Designing a minibinder against a blue copper domain protein

The target is a blue (type 1) copper domain-containing protein from a Gammaproteobacteria bacterium, and the sequence here may cover just one domain. The site is built mostly from loops and mixes hydrophobic side chains with charged ones.

Target sequence: MKKTTQLLGIFLGAVWLNLAAAGNDVVNVEELDIEYAPDAITLQLGQTLHLVNKDPFFHNSRISVLKADGSEGTVVMKAKKELPNDETDFKFTKTGKYKIRCMVHDGMTAVVTVTK

Starting binder, 63 residues: QSKSPEAKYASFLRMIYRRYRENGGRLDEEDRREMRAMLRWLRRKGLEDEAREMERVMRELLR

Folding the sequences together gives this model.
């Protein structure tokens, strides 16, 4: 009982625990007032990052690996034009840290931490 | 790392003037829409001096 509750539930079996875990498969981020909200995101492999442009401005989100020295590495999601109300879904394939950057608005960034 | 509304406006102006210079003194329809959106946003944020400046910039760059 308690071990399952600590981990994901209990004698309730793997099926029930799996259903509870699956109920949180999307992490929402709004693009509003020329910011990502939230601008610090944690998600697990398998979860979908969901970006929604809530601004009247175009946005142009790029996602790259964030290196330990703070520089950006390999691009994992290419920038594309995001019209007002456009939605963008993305799934990460590796754990680590990533930076989201709008290529139109200087300083509009977020950090994503991807865990197992 | 939220910037102030004033800093966001300043960055927008730098981008617009850069595009204007790089495109031979021209702005496209998307730039015009973005300037109008910025003007509305400035008014919503209560940045009235900046809104008046944006209006002047639009008169100069959009003819």
């Amino acid at each position: 009982m308690k071990k399952t509750t600590q981990l994901l539930g209990i004698f309730l079996g793997a099926v029930w625990l799996n259903l509870a875990a699956a109920g949180n498969d999307v992490v929402n981020v709004e693009e509003l007032d020329i910011e990502y909200a939230p601008d610090a995101i944690t998600l697990q492999l398998g979860q979908t990052l969901h970006l929604v442009n809530k601004d009247p401005f175009f946005h142009n989100s790029r996602i790259s690996v964030l290196k330990a020295d703070g520089s950006e590495g390999t691009v994992v999601m290419k920038a594309k034009k995001e019209l007002p109300n456009d939605e963008t879904d993305f799934k990460f394939t590796k754990t680590g840290k990533y930076k989201i950057r709008c290529m139109v608005h200087d300083g509009m960034t977020a950090v994503v931490t991807v865990t197992k | 790392q939220s910037k102030s509304p004033e800093a966001k406006y300043a960055s927008f102006l730098r981008m617009i003037y850069r595009r204007y210079r790089e495109n031979g003194g021209r702005l496209d329809e998307e730039d015009r829409r973005e300037m109008r959106a910025m003007l509305r946003w400035l008014r919503r944020k209560g940045l009235e001096d900046e809104a008046r400046e944006m209006e002047r910039v639009m008169r100069e760059l959009l003819r």

At the outset, the binder's N-terminal loop and first helix meet target D33, I34, E35, D39, V104 and D106. Its second helix lies against target P56, F57 and F58 and reaches D33 and K81. Every structure and outcome here is a computed prediction, presumably sensible but never measured.

Each step is compared with the reference, the best design so far, and its substitutions are kept only if it becomes the new reference.

Problem 1. What happens with K to M at position 3, in the binder's N-terminal loop, and A to L at position 37, in helix 2?

Solution. The pair is predicted to improve binding and becomes the reference. Position 3 trades a hydrogen bond to the backbone of target D106 for packing against G107. Leucine meets target P56 and F57 as alanine does, perhaps covering these nonpolar rings more fully. Either substitution could be responsible.

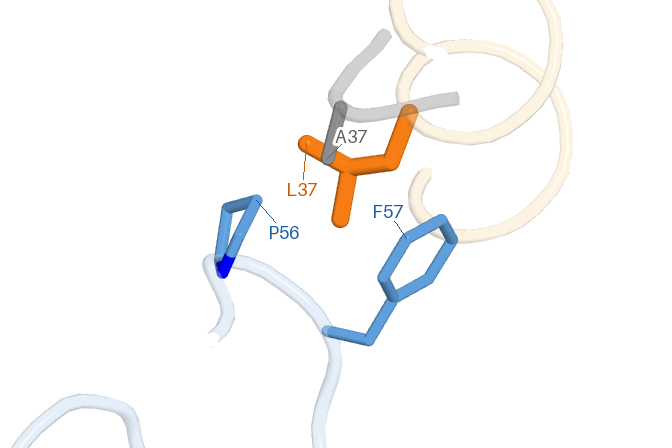
A to L at position 37 beside target P56 and F57, with the old side chain gray, the new one orange and target residues blue. Each close-up shows one of several predicted models, with close polar atoms joined by dashes; some don't hold up in repeat predictions, and the text doesn't count them.

Problem 2. How does helix 1 take M to F at position 15 and Y to R at position 17?

Solution. This is a far better predicted binder, and both substitutions are kept. Phenylalanine retains methionine's contact with target V104 and adds F58, plausibly bridging hydrophobic residues on separate loops. Position 17 has no lasting target contact, though its contribution cannot be separated out.

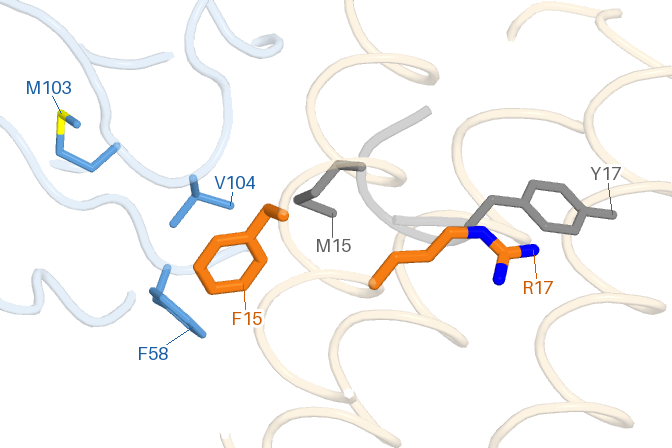
M to F at position 15 and Y to R at position 17, with target F58, M103 and V104.

Problem 3. What about P to M at position 5 and R to L at position 19, in helix 1, plus L to A at loop position 47?

Solution. The calculation favors the variant, making it the reference. None of these positions steadily touches the target, so the benefit may be indirect. Binder F12 gains packing against target H105, and binder W41 against target D33 and P56.

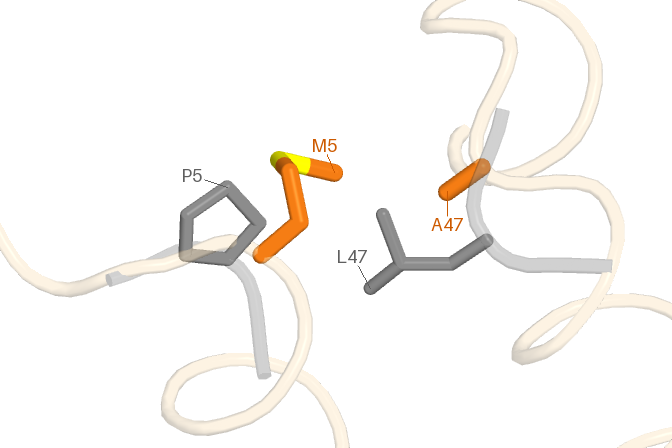
P to M at position 5 and L to A at position 47.

Problem 4. What follows from K to F at position 8, S to R at position 11 and F to L at position 12, all in helix 1?

Solution. They are predicted to impair binding severely, and the binder cannot be placed reliably. In the reference, binder K8 forms a salt bridge with target E35 and a hydrogen bond to the D33 backbone. Phenylalanine's side chain can do neither. Disturbed packing of positions 11 and 12 against target H105 may also contribute.

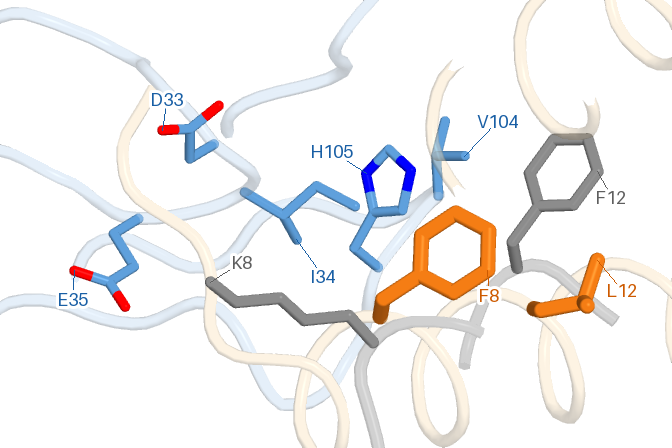
K to F at position 8 and F to L at position 12, overlaid on the reference pose with target D33, I34, E35, V104 and H105.

Problem 5. How do R to Q at position 32 and R to A at position 40 fare in helix 2?

Solution. They are predicted to be neutral, so the reference stands. Neither position engages the target before or after, which probably explains why these charges are dispensable.

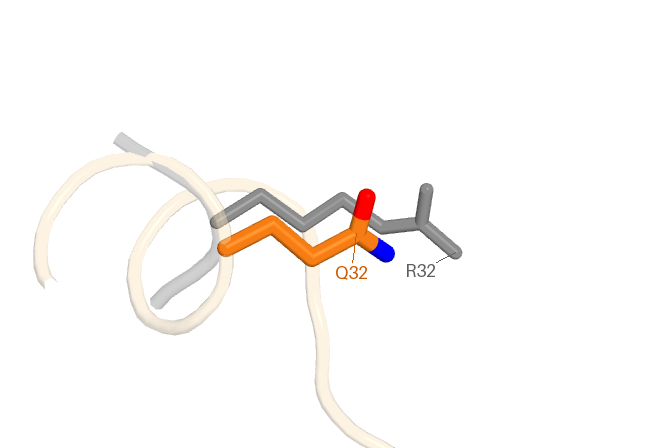
R to Q at position 32.

Problem 6. What comes of K to R at position 8 and R to P at position 44?

Solution. The variant scores far below the reference and has no dependable pose. Arginine keeps the positive charge but may fit target D33 and E35 less well. Binder R44 only grazes target P56, yet proline there could disrupt helix 2.

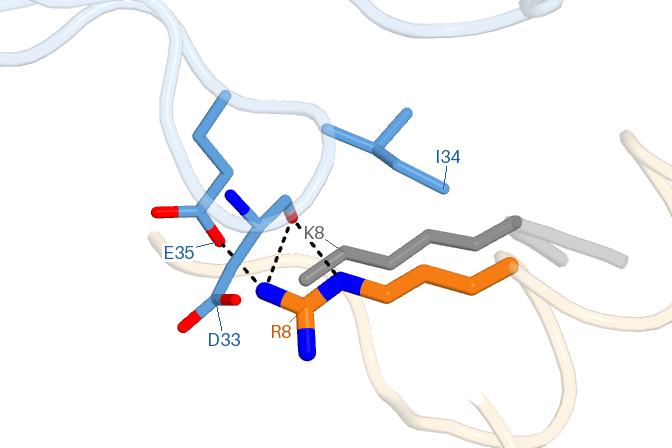
K to R at position 8, with target D33, I34 and E35.

Problem 7. What if helix 2 receives E to H at position 34 and K to E at position 45?

Solution. The result is a poorer predicted binder. Histidine keeps the hydrogen bond to the backbone of target F58 while exchanging F57 packing for V104. At position 45, a salt bridge with target D33 gives way to neighboring negative charges, a likely source of repulsion.

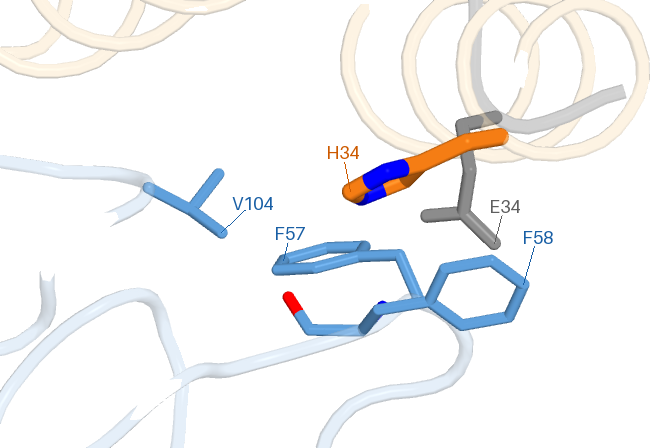
E to H at position 34, with target F57, F58 and V104.

Problem 8. What is the effect of M to I at position 3 with K to N at position 8?

Solution. The calculation strongly disfavors it and leaves the pose uncertain. Short, neutral asparagine cannot replace lysine's salt bridge with target E35, and branched isoleucine may suit target G107 and M108 less well than methionine.

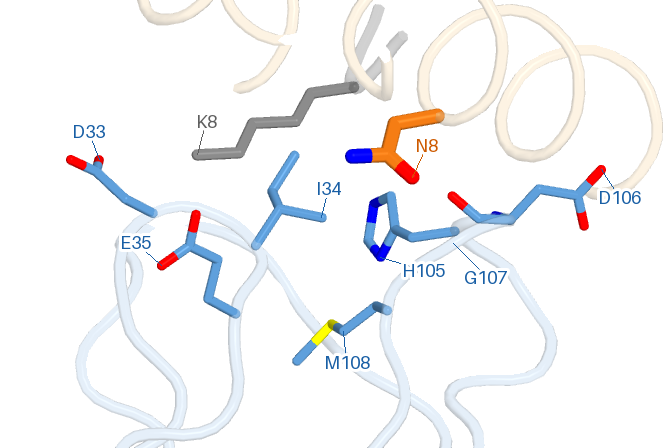
K to N at position 8, with target D33 to E35 and H105 to M108.

Problem 9. How about F to L at position 12 and E to I at position 34?

Solution. This pair is predicted to be highly deleterious. Position 12 leaves target V104 and H105 for I34. Position 34 loses its hydrogen bond to the target backbone and its packing on F57, and merely brushes F58. Both helices appear less well seated.

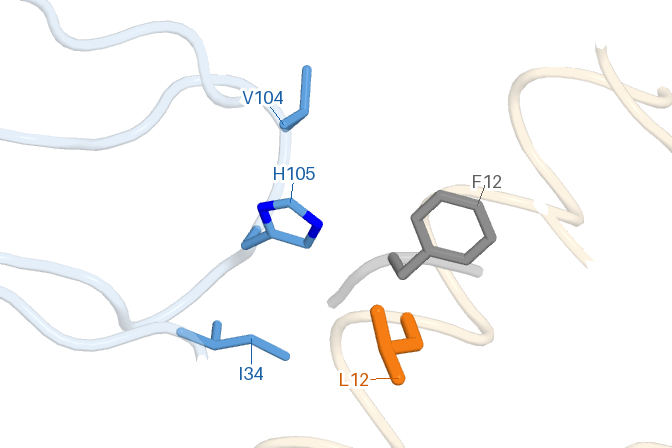
F to L at position 12, with target I34, V104 and H105.

Problem 10. And if F to L at position 12 comes with M to E at position 5 and E to R at position 6?

Solution. The design scores far below the reference. Positions 5 and 6 remain off the interface, while leucine touches target I34 and H105 but misses V104. The recurring leucine is a reasonable suspect, although it is not tested alone.

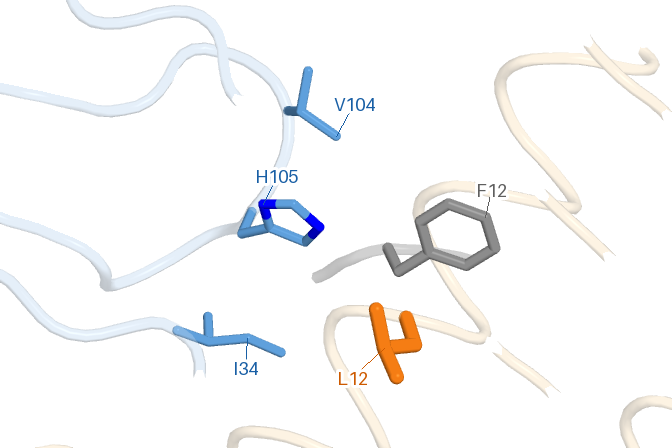
F to L at position 12, beside target I34, V104 and H105.

Problem 11. What do K to N at position 8, E to Y at position 30 and W to M at position 41 do together?

Solution. They are predicted to impair binding greatly, and no trustworthy pose emerges. The charges that pair with target E35 and K81 disappear. So does the tryptophan ring, which donates a hydrogen bond to target D33 and covers I34, P56 and F57. Any of these losses could matter.

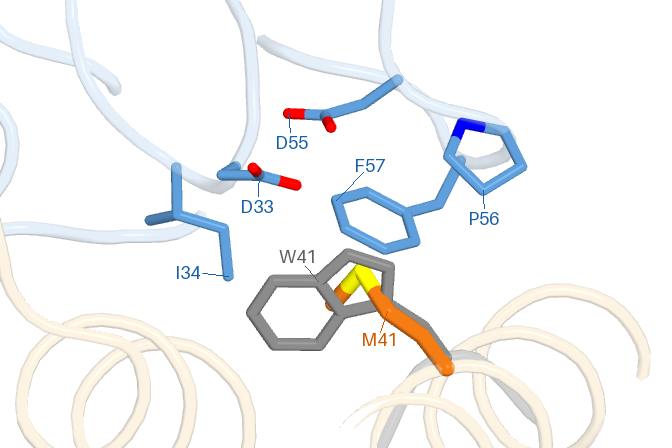
W to M at position 41, overlaid on the reference pose with target D33, I34, D55, P56 and F57.

Problem 12. Where do M to R at position 3 and L to V at position 37 lead?

Solution. They give a much poorer predicted binder. Arginine hydrogen-bonds to the backbone of target I34 and G107, and valine packs against P56 and F57. However, position 3 loses target M108 and binder F12 loses target V104, suggesting that the added polar bonds do not repay lost hydrophobic contact.

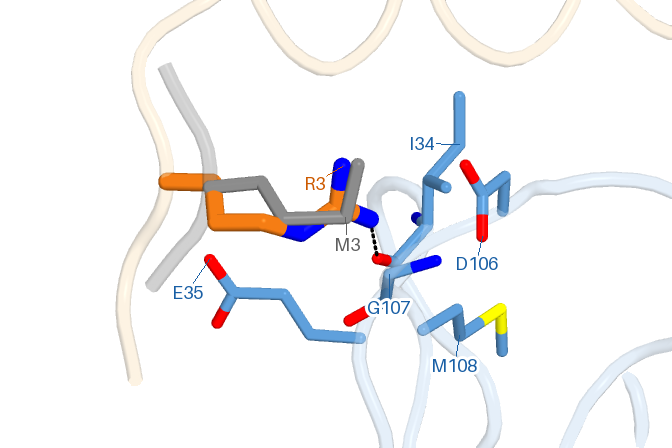
M to R at position 3, with target I34, E35 and D106 to M108.

Problem 13. What results from S to Q at position 11, M to N at position 38 and K to R at position 45?

Solution. The set is heavily disfavored by the calculation, with the binder's placement unresolved. Polar asparagine may be a poor partner for target F57, where methionine packs in the reference. The substitutions facing target H105 and D33 cannot be ruled out.

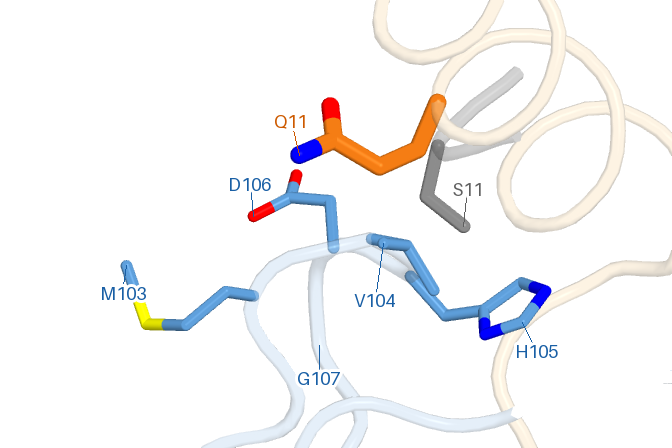
S to Q at position 11, with target M103 to G107.

Problem 14. How does S to Y at position 11 combine with F to I at position 12?

Solution. It scores about level with the reference and is not kept. Isoleucine leaves target V104 and H105 for I34, while tyrosine holds H105 and adds G107. The new ring may compensate for the one removed next door.

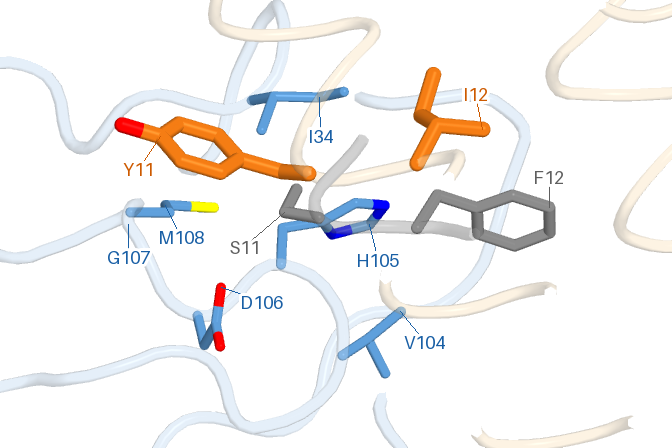
S to Y at position 11 and F to I at position 12, with target I34 and V104 to M108.

Problem 15. What about Y to R at position 9 and L to V at position 13, in helix 1, with D to S at loop position 28?

Solution. The combination is predicted to be beneficial and becomes the reference. None of these residues makes a persistent target contact, and binder F12 loses its packing on target H105. The contacts do not explain the gain.

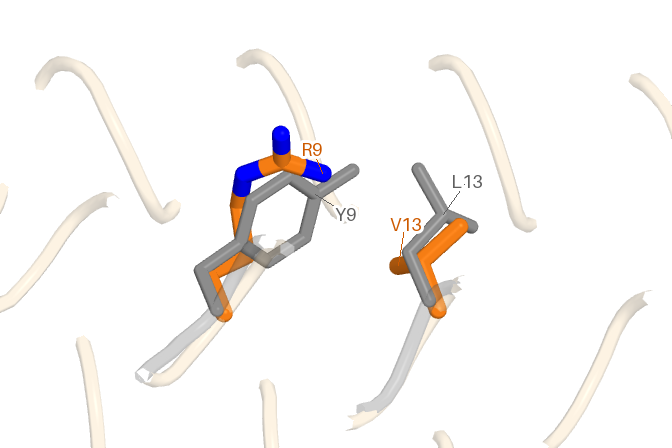
Y to R at position 9 and L to V at position 13.

Problem 16. What happens with M to R at position 3, E to A at position 30 and K to D at position 45?

Solution. Predicted binding is sharply impaired, and the pose is unreliable. Alanine cannot pair with target K81, and aspartate would bring a like charge toward target D33. Removing methionine from target G107 and M108 may add to the cost.

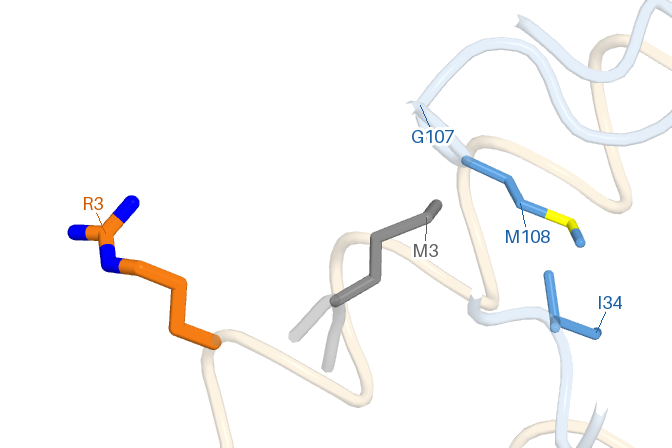
M to R at position 3, overlaid on the reference pose with target I34, G107 and M108.

Problem 17. How do M to N at position 3, L to W at position 37 and M to W at position 38 fare?

Solution. They score far below the reference. The binder shifts, perhaps to accommodate the bulky tryptophans, which both reach target I34. Position 3 loses steady contact, and binder F12 and F15 both let go of target V104.

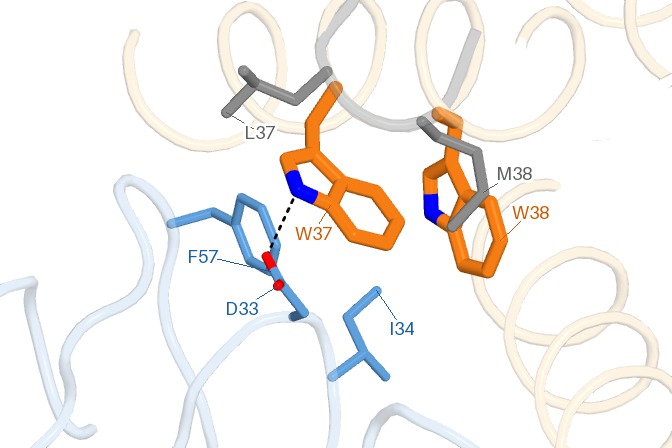
L to W at position 37 and M to W at position 38, with the old binder overlaid on the new pose beside target D33, I34 and F57.

Problem 18. What follows from M to R at position 3, L to A at position 37 and, in helix 3, E to D at position 50?

Solution. The variant is predicted to be deleterious. Arginine bonds to the target backbone while retaining G107 and M108, alanine still touches target F57, and position 50 stays off the interface. Binder F12 again loses target V104, which may explain the result, as may the smaller side chain at position 37.

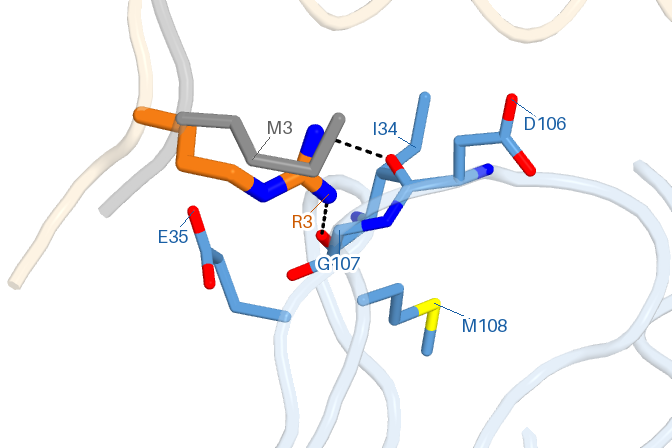
M to R at position 3, beside target I34, E35 and D106 to M108.

The best design is the reference from step 15, which also carries the substitutions of steps 1, 2 and 3. It scores far above the start, and its interface is modelled with confidence.

Final sequence: QSMSMEAKRASFVRFIRRLYRENGGRLSEEDRREMRLMLRWLRRKGAEDEAREMERVMRELLR

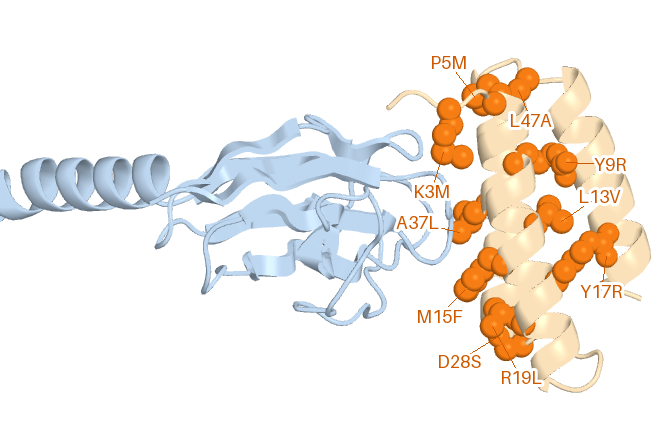
The final complex, with the target pale blue, the binder pale orange and side chains that differ from the start as orange spheres.

Because substitutions always come in groups, the preferences of single positions are inferences. The predictions favor hydrophobic cover for the target's loops: binder M3 on target G107 and M108, binder F12 on target V104, binder F15 across target F58 and V104, and medium-sized binder L37 and M38 on target F57. Binder W41 adds a broad ring and a hydrogen bond to target D33.

Around this core they favor complementary charges, with binder K8, R14, E30 and K45 facing target E35, D106, K81 and D33 respectively, and binder E34 bonding to the backbone of target F58. They disfavor designs that replace K8, put an acid at position 45, use arginine at 3 or leucine at 12, or burden helix 2 with proline or adjacent tryptophans.